Changing a minibinder against a Sphingomonadales response regulator

The target is a response regulator from Sphingomonadales: MGRIIYAEDDEIVAQVVIDALMKAGHAVGWLPDGEEALRAMQFRAPDLAILDQMMPSMNGGLVMREMRVTPSLVSVPILMLTAIDAQESEKIAFFEGADDYMTKPFDADELVFRAEELMMQKMRRAHPQTLNR

The starting design is a 70-residue minibinder: MLERLREAAEAFAESVLEDAPDEELEEGLDFFEELHRRAVERGYPRSVVIYLAALAARAEVLIERRRRRR

Co-folded model of the target and the binder:
């Protein structure tokens, strides 16, 4: 269904999310930090990036910034995972280029739903009104 | 479960490499092996190390199967 890069350093959370994404029919690449996640996306662009905002070497915000200046990755939808209040995080994330976010703790099934929605929304938004540069 | 992680790694490696020419398979293997090696060096949790090792192992299998089926 979709190729997803998932950057998460918490192995317990990651195993739950990976299992849910696999059951939904997605191929998920799990990487434990932002630097490795970015390298993987540069090697082969995914259909979606799910990024934990807080990671040791390169946080999700920095990964997102790099994606937005990389031509092959500039249009890849980004779901940010954050510990900050949803409404304020949503405003900050959109300013920094995220397409959606979820606060921790989250339900893995809801994450799958949001991930699929983002991949579908990218197609719909690009179709009717996107200004291609 | 570690078996779920191996399944996920296999599916991902296949999704990345399924349409790749032989050159890109080797590049993919080298890349996945580097990810695994760096994870070991950095002392990441065992499940991360196992996942990345499974990624590289699957890429190696795909390369060998392509060469041998010829």
């Amino acid at each position: 269904m979709g190729r997803i890069i998932y950057a998460e350093d918490d192995e317990i959370v990651a195993q739950v999310v990976i299992d849910a994404l696999m059951k939904a029919g997605h191929a998920v690449g799990w990487l434990p930090d932002g630097e490795e996640a970015l390298r993987a996306m540069q090697f082969r662009a995914p259909d979606l990036a799910i990024l934990d905002q807080m990671m040791p070497s390169m946080n999700g915000g920095l990964v997102m910034r790099e994606m937005r200046v990389t031509p092959s990755l500039v249009s890849v939808p980004i779901l940010m995972l954050t510990a900050i209040d949803a409404q304020e995080s949503e405003k900050i994330a959109f300013f920094e280029g995220a397409d959606d976010y979820m606060t921790k703790p989250f339900d893995a099934d809801e994450l799958v739903f949001r991930a699929e929605e983002l991949m579908m929304q990218k197609m719909r938004r690009a179709h009717p009104q996107t200004l291609n540069r | 479960m570690l078996e779920r992680l191996r399944e996920a790694a296999e599916a991902f490696a296949e999704s990345v490499l399924e349409d790749a020419p032989d050159e890109e398979l080797e590049e993919g293997l080298d890349f996945f092996e580097e990810l695994h090696r760096r994870a070991v060096e950095r002392g990441y949790p065992r499940s991360v190390v196992i996942y990345l090792a499974a990624l590289a192992a699957r890429a190696e299998v795909l390369i060998e199967r392509r060469r041998r089926r010829r």

All structures and binding outcomes here are computed predictions, and measurements in the lab could tell a different story.

Is the V16Q mutant a stronger binder than the starting design? Prediction: No, it's a far weaker one. In the binder's first helix, V16 rests against the target's F43 and R44 and has a backbone hydrogen bond with R44. With glutamine there, the binder cannot be placed reliably on the target. A longer, polar side chain probably suits this spot less well than compact, greasy valine. The starting design remains the incumbent, the best design so far and the basis for the next mutant.

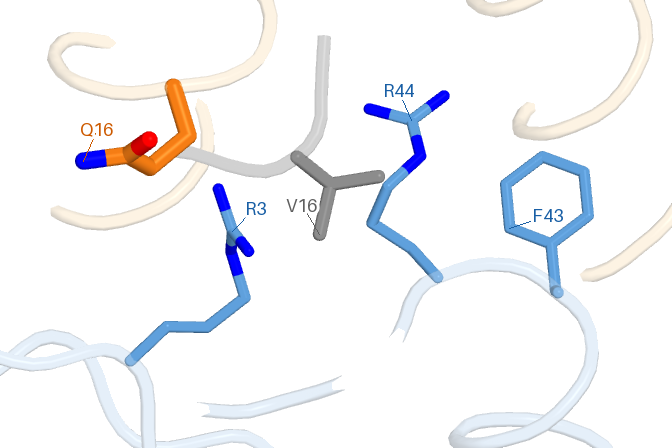
V16Q overlaid on the earlier design's pose, with the old side chain in gray, the new one in orange and target residues R3, F43 and R44 in blue. In every panel, a dashed line is a polar contact in that particular model; the discussion ignores those that don't recur across predictions.

Is binding to the target worse or better with A8M and E24Y? Prediction: Far worse. In the incumbent, A8 on helix 1 sits against the target's M22, and E24 on helix 2 forms a salt bridge with the target's R44. The mutant has no dependable bound arrangement. Crowding at position 8 and loss of the charge pair are both plausible causes, but this mutant cannot separate them.

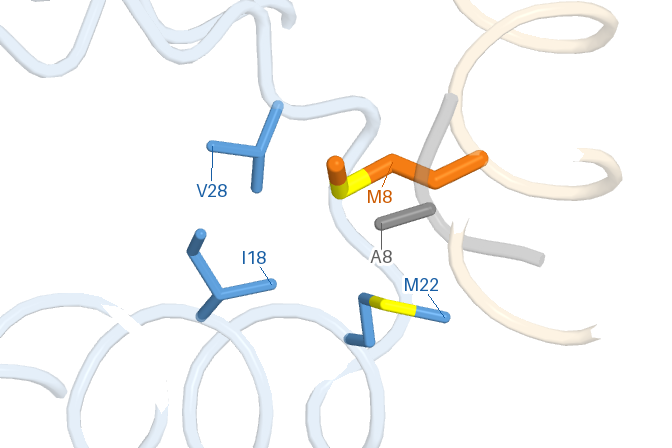
A8M beside the target's I18, M22 and V28.

Is S15E worth making in the binder? Prediction: Probably not; binding is expected to fall. S15, on helix 1, has a backbone hydrogen bond with the target's R3. Glutamate lies against the target's R3 and A27, but the hydrogen bond disappears and no salt bridge replaces it. Putting opposite charges near each other does not guarantee that they pair. Serine stays.

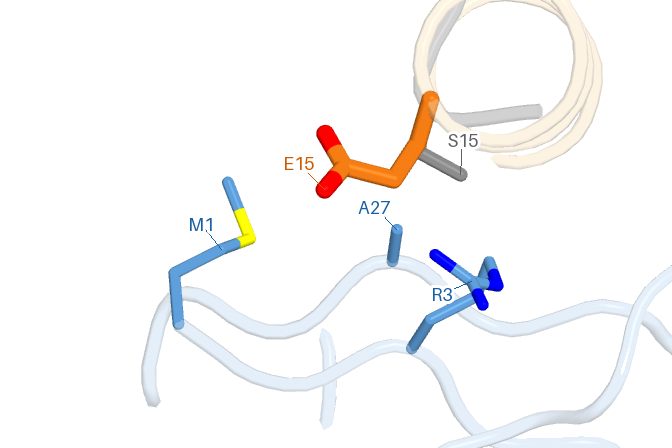
S15E with the target's M1, R3 and A27.

Does the mutant with F31W and R42H bind more strongly? Prediction: No, it's a weaker binder. Both changes are on helix 2. The binder's F31 lies against the target's R39, A40 and F43, whereas tryptophan keeps R39 and A40 but loses F43. The binder's R42 forms a salt bridge with the target's D33, whereas the shorter, mostly neutral histidine finds no lasting partner. Either loss could explain the drop, and neither change is kept.

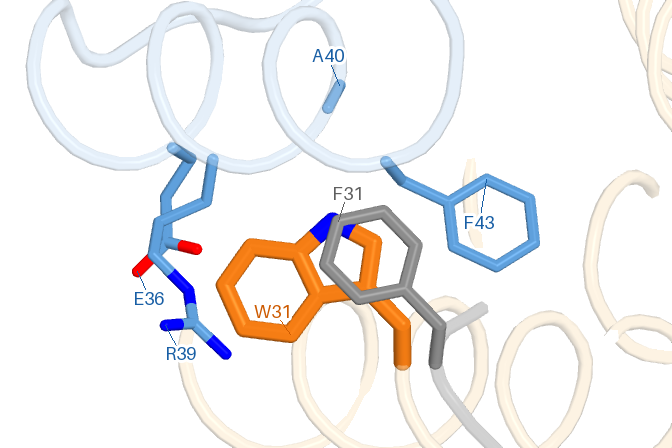
F31W among the target's E36, R39, A40 and F43.

Does binding get worse or better with Y51K? Prediction: Far worse. Y51, on the binder's third helix, leans on the target's W30 and hydrogen-bonds to the backbone of the target's V28 and W30. The lysine mutant yields no trustworthy complex to inspect. A flexible, charged chain is presumably a poor substitute for a flat ring beside tryptophan, and the incumbent stands.

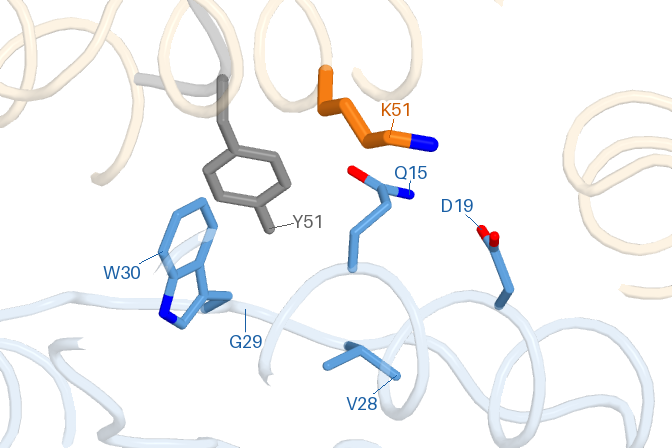
Y51K with the target's Q15, D19, V28, G29 and W30.

What about A11G with E27V: are they worth it? Prediction: Not for binding; no real change is expected. Position 11 on the binder's helix 1 only grazes the target's A27, whether it is alanine or glycine. On helix 2, valine settles against the target's F43, which the binder's E27 only brushes. That added contact may be worth little, or glycine's tendency to loosen helices may offset it. Both changes are left behind.

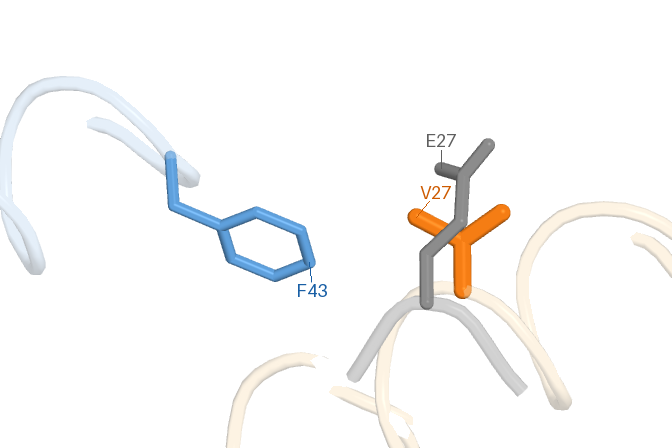
E27V next to the target's F43.

Is the mutant carrying A20S and Y51F a stronger binder? Prediction: Yes, stronger. In a binder loop, A20 has no consistent contact with the target, while serine hydrogen-bonds to the target's R44. At binder position 51, phenylalanine gives up tyrosine's hydrogen bonds to the target backbone but keeps a ring against the target's W30 and also covers G29.

Elsewhere, the binder's R38 comes to rest against the target's R39, while its V16 and L35 lose their close contacts with the target's F43 and E36, respectively. The gain could come from the new hydrogen bond, the seating of the ring, or both. This mutant becomes the incumbent.

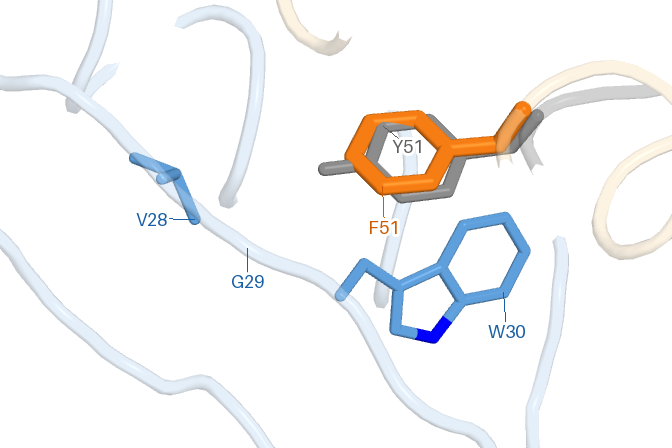
Y51F alongside the target's V28, G29 and W30.

Is binding worse or better with L52M? Prediction: Better. On the binder's helix 3, L52 only skims the target's W30 and L31. Methionine fits snugly against L31, probably because its longer, unbranched chain can reach a hydrophobic surface that leucine falls short of. As the only change, L52M gets the credit, and it joins the incumbent.

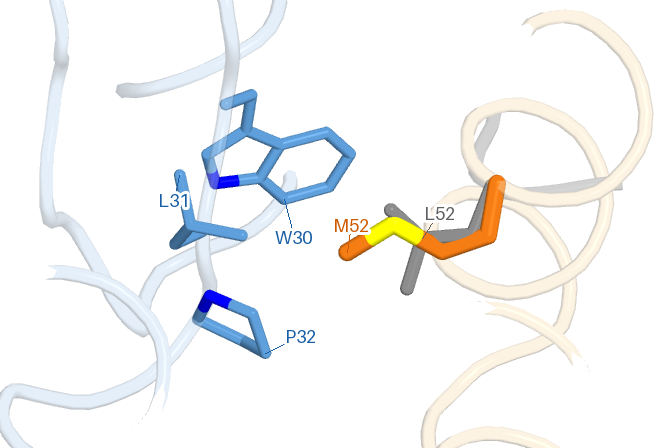
L52M with the target's W30, L31 and P32.

Would F12S and E27S be worth making together? Prediction: Probably not; binding is expected to fall sharply. F12 on the binder's helix 1 spreads across the target's R3, I5, A27, V28 and G29, all in strands, while the binder's E27 hardly reaches the target's F43. With serines at both positions, no convincing complex emerges. Losing the large ring is the likelier cause, given how much it covers, though F12S is not tested alone. The incumbent holds.

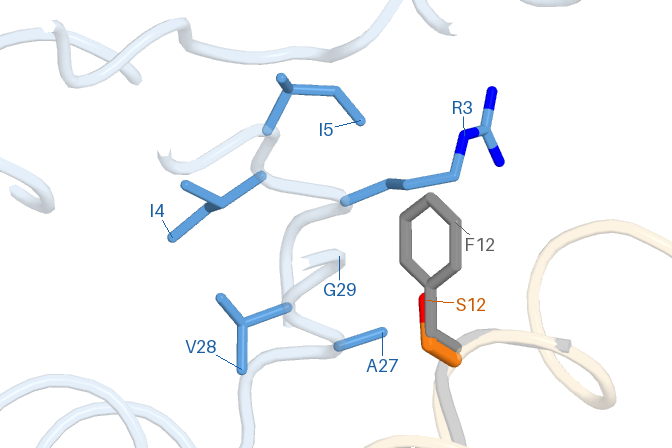
F12S overlaid on the earlier design's pose, with the target's R3, I4, I5, A27, V28 and G29.

Does L5N make a stronger binder? Prediction: No, a weaker one. L5, near the start of the binder's helix 1, nestles against the target's Q15 and W30. Asparagine makes only glancing contact with either. The two side chains have similar shapes, but a polar amide seems a poorer neighbor for the tryptophan ring than leucine's hydrocarbon. Leucine stays.

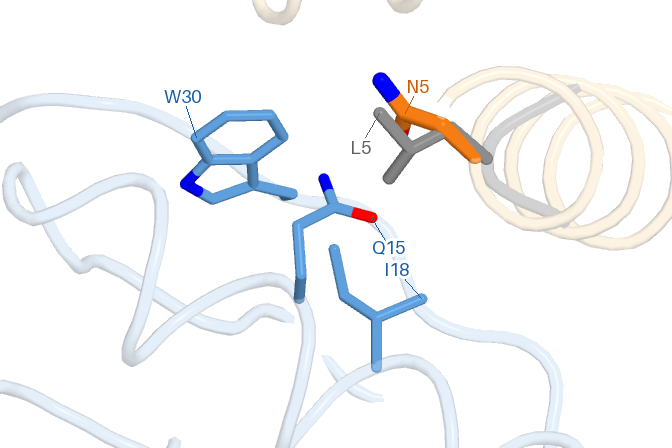
L5N near the target's Q15, I18 and W30.

Is binding to the target worse or better with Y44Q? Prediction: Better. Y44, in the loop between the binder's second and third helices, rests on the target's P32 and hydrogen-bonds to its D33. Glutamine keeps the P32 contact and loses the hydrogen bond, so the contacts do not explain the gain. Y44Q is carried forward.

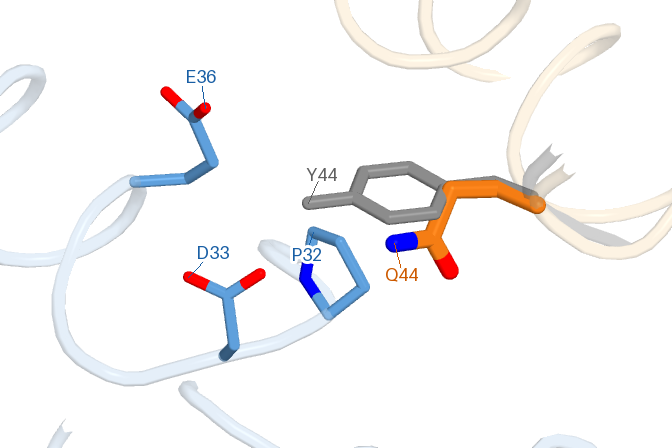
Y44Q with the target's P32, D33 and E36.

How about R42M: is it worth it? Prediction: Probably not; weaker binding is expected. In the current incumbent, R42 on helix 2 forms salt bridges with the target's D33, E35 and E36. Methionine is also long but has no charge, and it merely brushes D33 and E36. This acidic patch appears to reward a positive charge, which would also fit histidine's loss of contact here earlier. Arginine is retained.

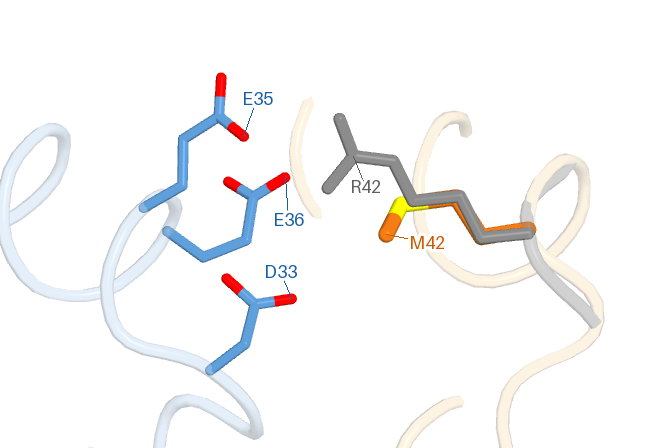
R42M beside the target's D33, E35 and E36.

Is the mutant with A8W and F31R a stronger binder? Prediction: No, it's far weaker. The binder's A8 now makes only light contact with the target's I18, M22 and V28, while tryptophan presses against the target's Q15, I18, D19 and M22. At binder position 31, arginine keeps the target's F43 but loses R39 and A40, and it may be repelled by the positive R39.

Other contacts shift too. The binder's E27, L35 and M52 gain close contact with the target's F43, E36 and P32, respectively. The binder's R4 no longer lies snugly against the target's D19 and M22, nor its L5 against I18. Tryptophan may be wedging the start of helix 1 away, but either change could be responsible, and both are dropped.

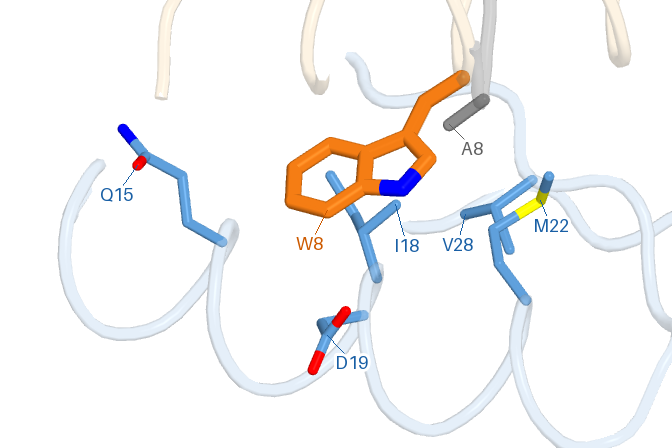
A8W among the target's Q15, I18, D19, M22 and V28.

Does R4H make binding worse or better? Prediction: Neither; it is about unchanged. R4, on the binder's helix 1, lies along the target's D19 and M22 and forms a salt bridge with D19, but it is also close to the target's positive K23. Histidine keeps the M22 contact and hydrogen-bonds to D19. Losing the salt bridge may be balanced by easing the repulsion. The incumbent keeps R4.

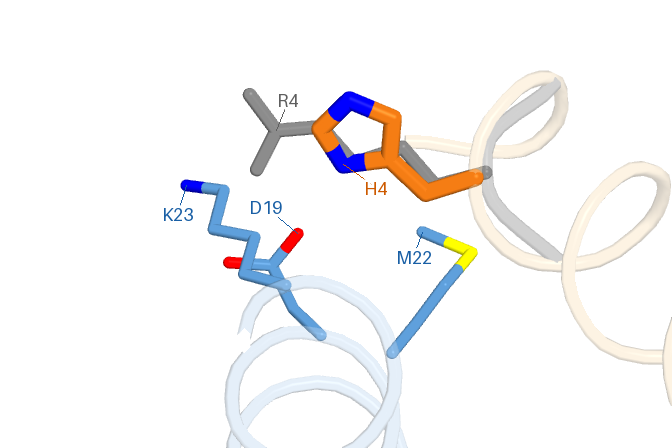
R4H with the target's D19, M22 and K23.

Are M1S and A11V worth adding to the binder? Prediction: Probably, yes. A gain in binding is expected. At the binder's tip, M1 has no regular partner, and serine only just reaches the target's Q15. On helix 1, valine turns alanine's faint contact with the target's A27 into a close fit. The binder's R4 meanwhile loses its close packing against the target's D19, though their salt bridge remains. Filling the gap by A27 is a tempting explanation, but the changes are not tested separately. Both enter the incumbent.

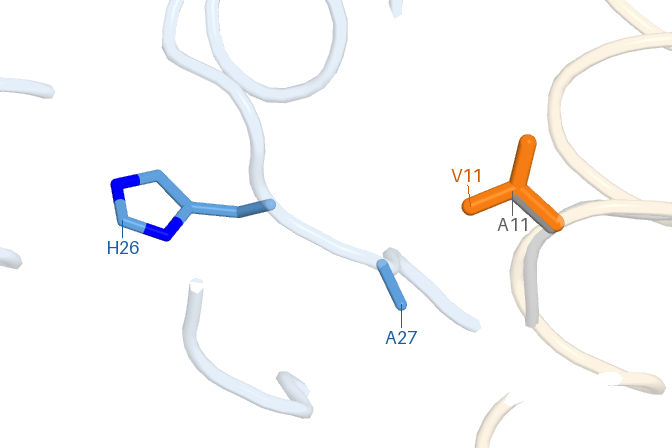
A11V next to the target's H26 and A27.

Is the E27D mutant a stronger binder? Prediction: No, it binds about as well. At this position on the binder's helix 2, glutamate and aspartate both just graze the target's F43. Shortening a peripheral side chain while keeping its charge probably makes little difference to the target. E27 stays.

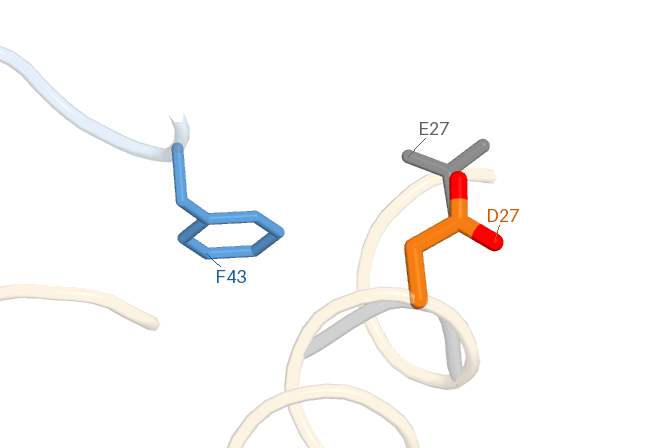
E27D beside the target's F43.

Is binding worse or better with S20W and M52I? Prediction: Worse. The binder's loop residue S20 now has only a faint contact with the target's R44, and tryptophan lies against both F43 and R44 there. On helix 3, however, isoleucine scarcely reaches the target's L31, which the binder's M52 meets closely. That echoes leucine at this position and suggests that reach matters, although the bulky tryptophan may carry a cost of its own. Neither change is kept.

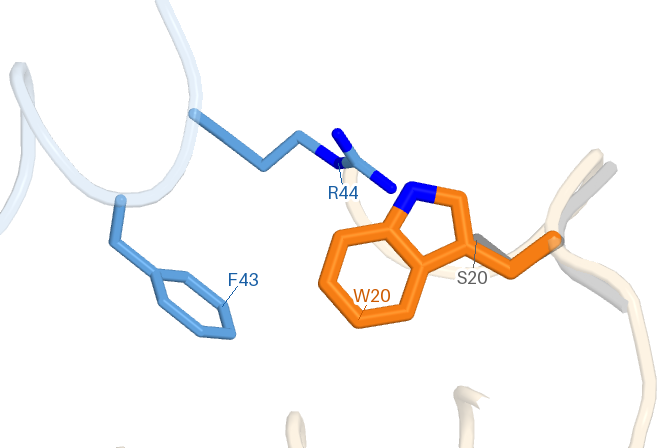
S20W with the target's F43 and R44.

Is S47T worth a place in the binder? Prediction: Not for binding; it is expected to stay about the same. S47, on helix 3, hydrogen-bonds to the target's E11 and sits against its W30. Threonine keeps the hydroxyl and both interactions, and its extra methyl group seems to add little. The incumbent keeps serine.

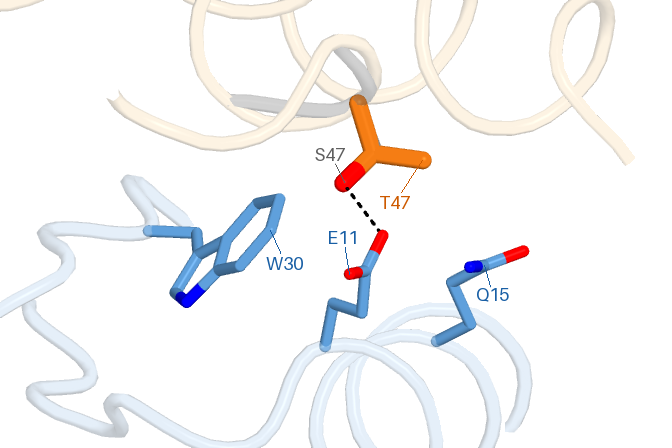
S47T near the target's E11, Q15 and W30.

The best design overall carries M1S, A11V, A20S, Y44Q, Y51F and L52M. It is predicted to bind far better than the starting design, and its interface is modelled with confidence.

Its sequence is: SLERLREAAEVFAESVLEDSPDEELEEGLDFFEELHRRAVERGQPRSVVIFMAALAARAEVLIERRRRRR

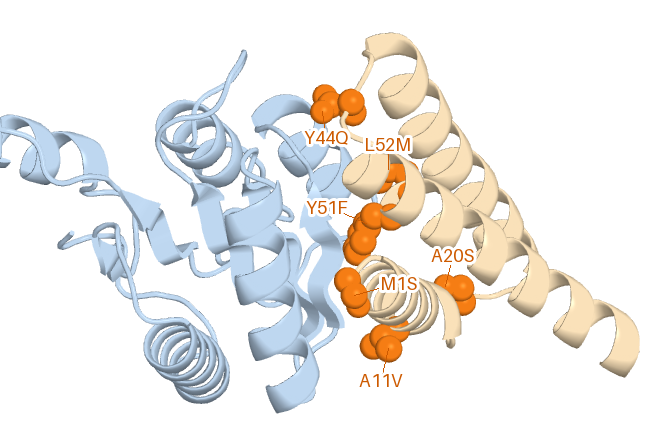
The whole final complex, with the target in pale blue, the binder in pale orange and the side chains that differ from the start as orange spheres.

So what does this target want from a binder? The predictions favor hydrophobic side chains over its strands. In the final model, the binder's F12 covers the target's R3, I5 and A27 through G29, with V11 beside it on A27. The binder's L5, V48 and F51 gather around the target's W30, while its L35 and M52 meet L31. Single changes favor leucine over asparagine at binder position 5, an aromatic ring over lysine at 51, and long, flexible methionine over leucine at 52. The case for V11 and F12 rests on paired changes, as does the case for F31, which lies against the target's R39, A40 and F43.

Around that center, the predictions favor keeping arginine at binder position 42, where it joins R38 in pairing with the target's E35 and E36. The binder's E24 and E34 pair with the target's R44 and R39, though neither is tested alone. The binder also fares better with serine than glutamate at 15, valine than glutamine at 16, and glutamine than tyrosine at 44. There is some freedom at position 4, where arginine or histidine can engage the target's D19, at 47, where serine or threonine offers a hydroxyl to the target's E11, and at peripheral position 27.

The predictions argue against putting polar or charged residues in the binder's hydrophobic positions, or removing the positive charge that faces the acidic patch. More tentatively, they favor keeping binder position 8 small, since both paired mutants that enlarge it are predicted to bind far worse, even when the larger side chain touches more of the target.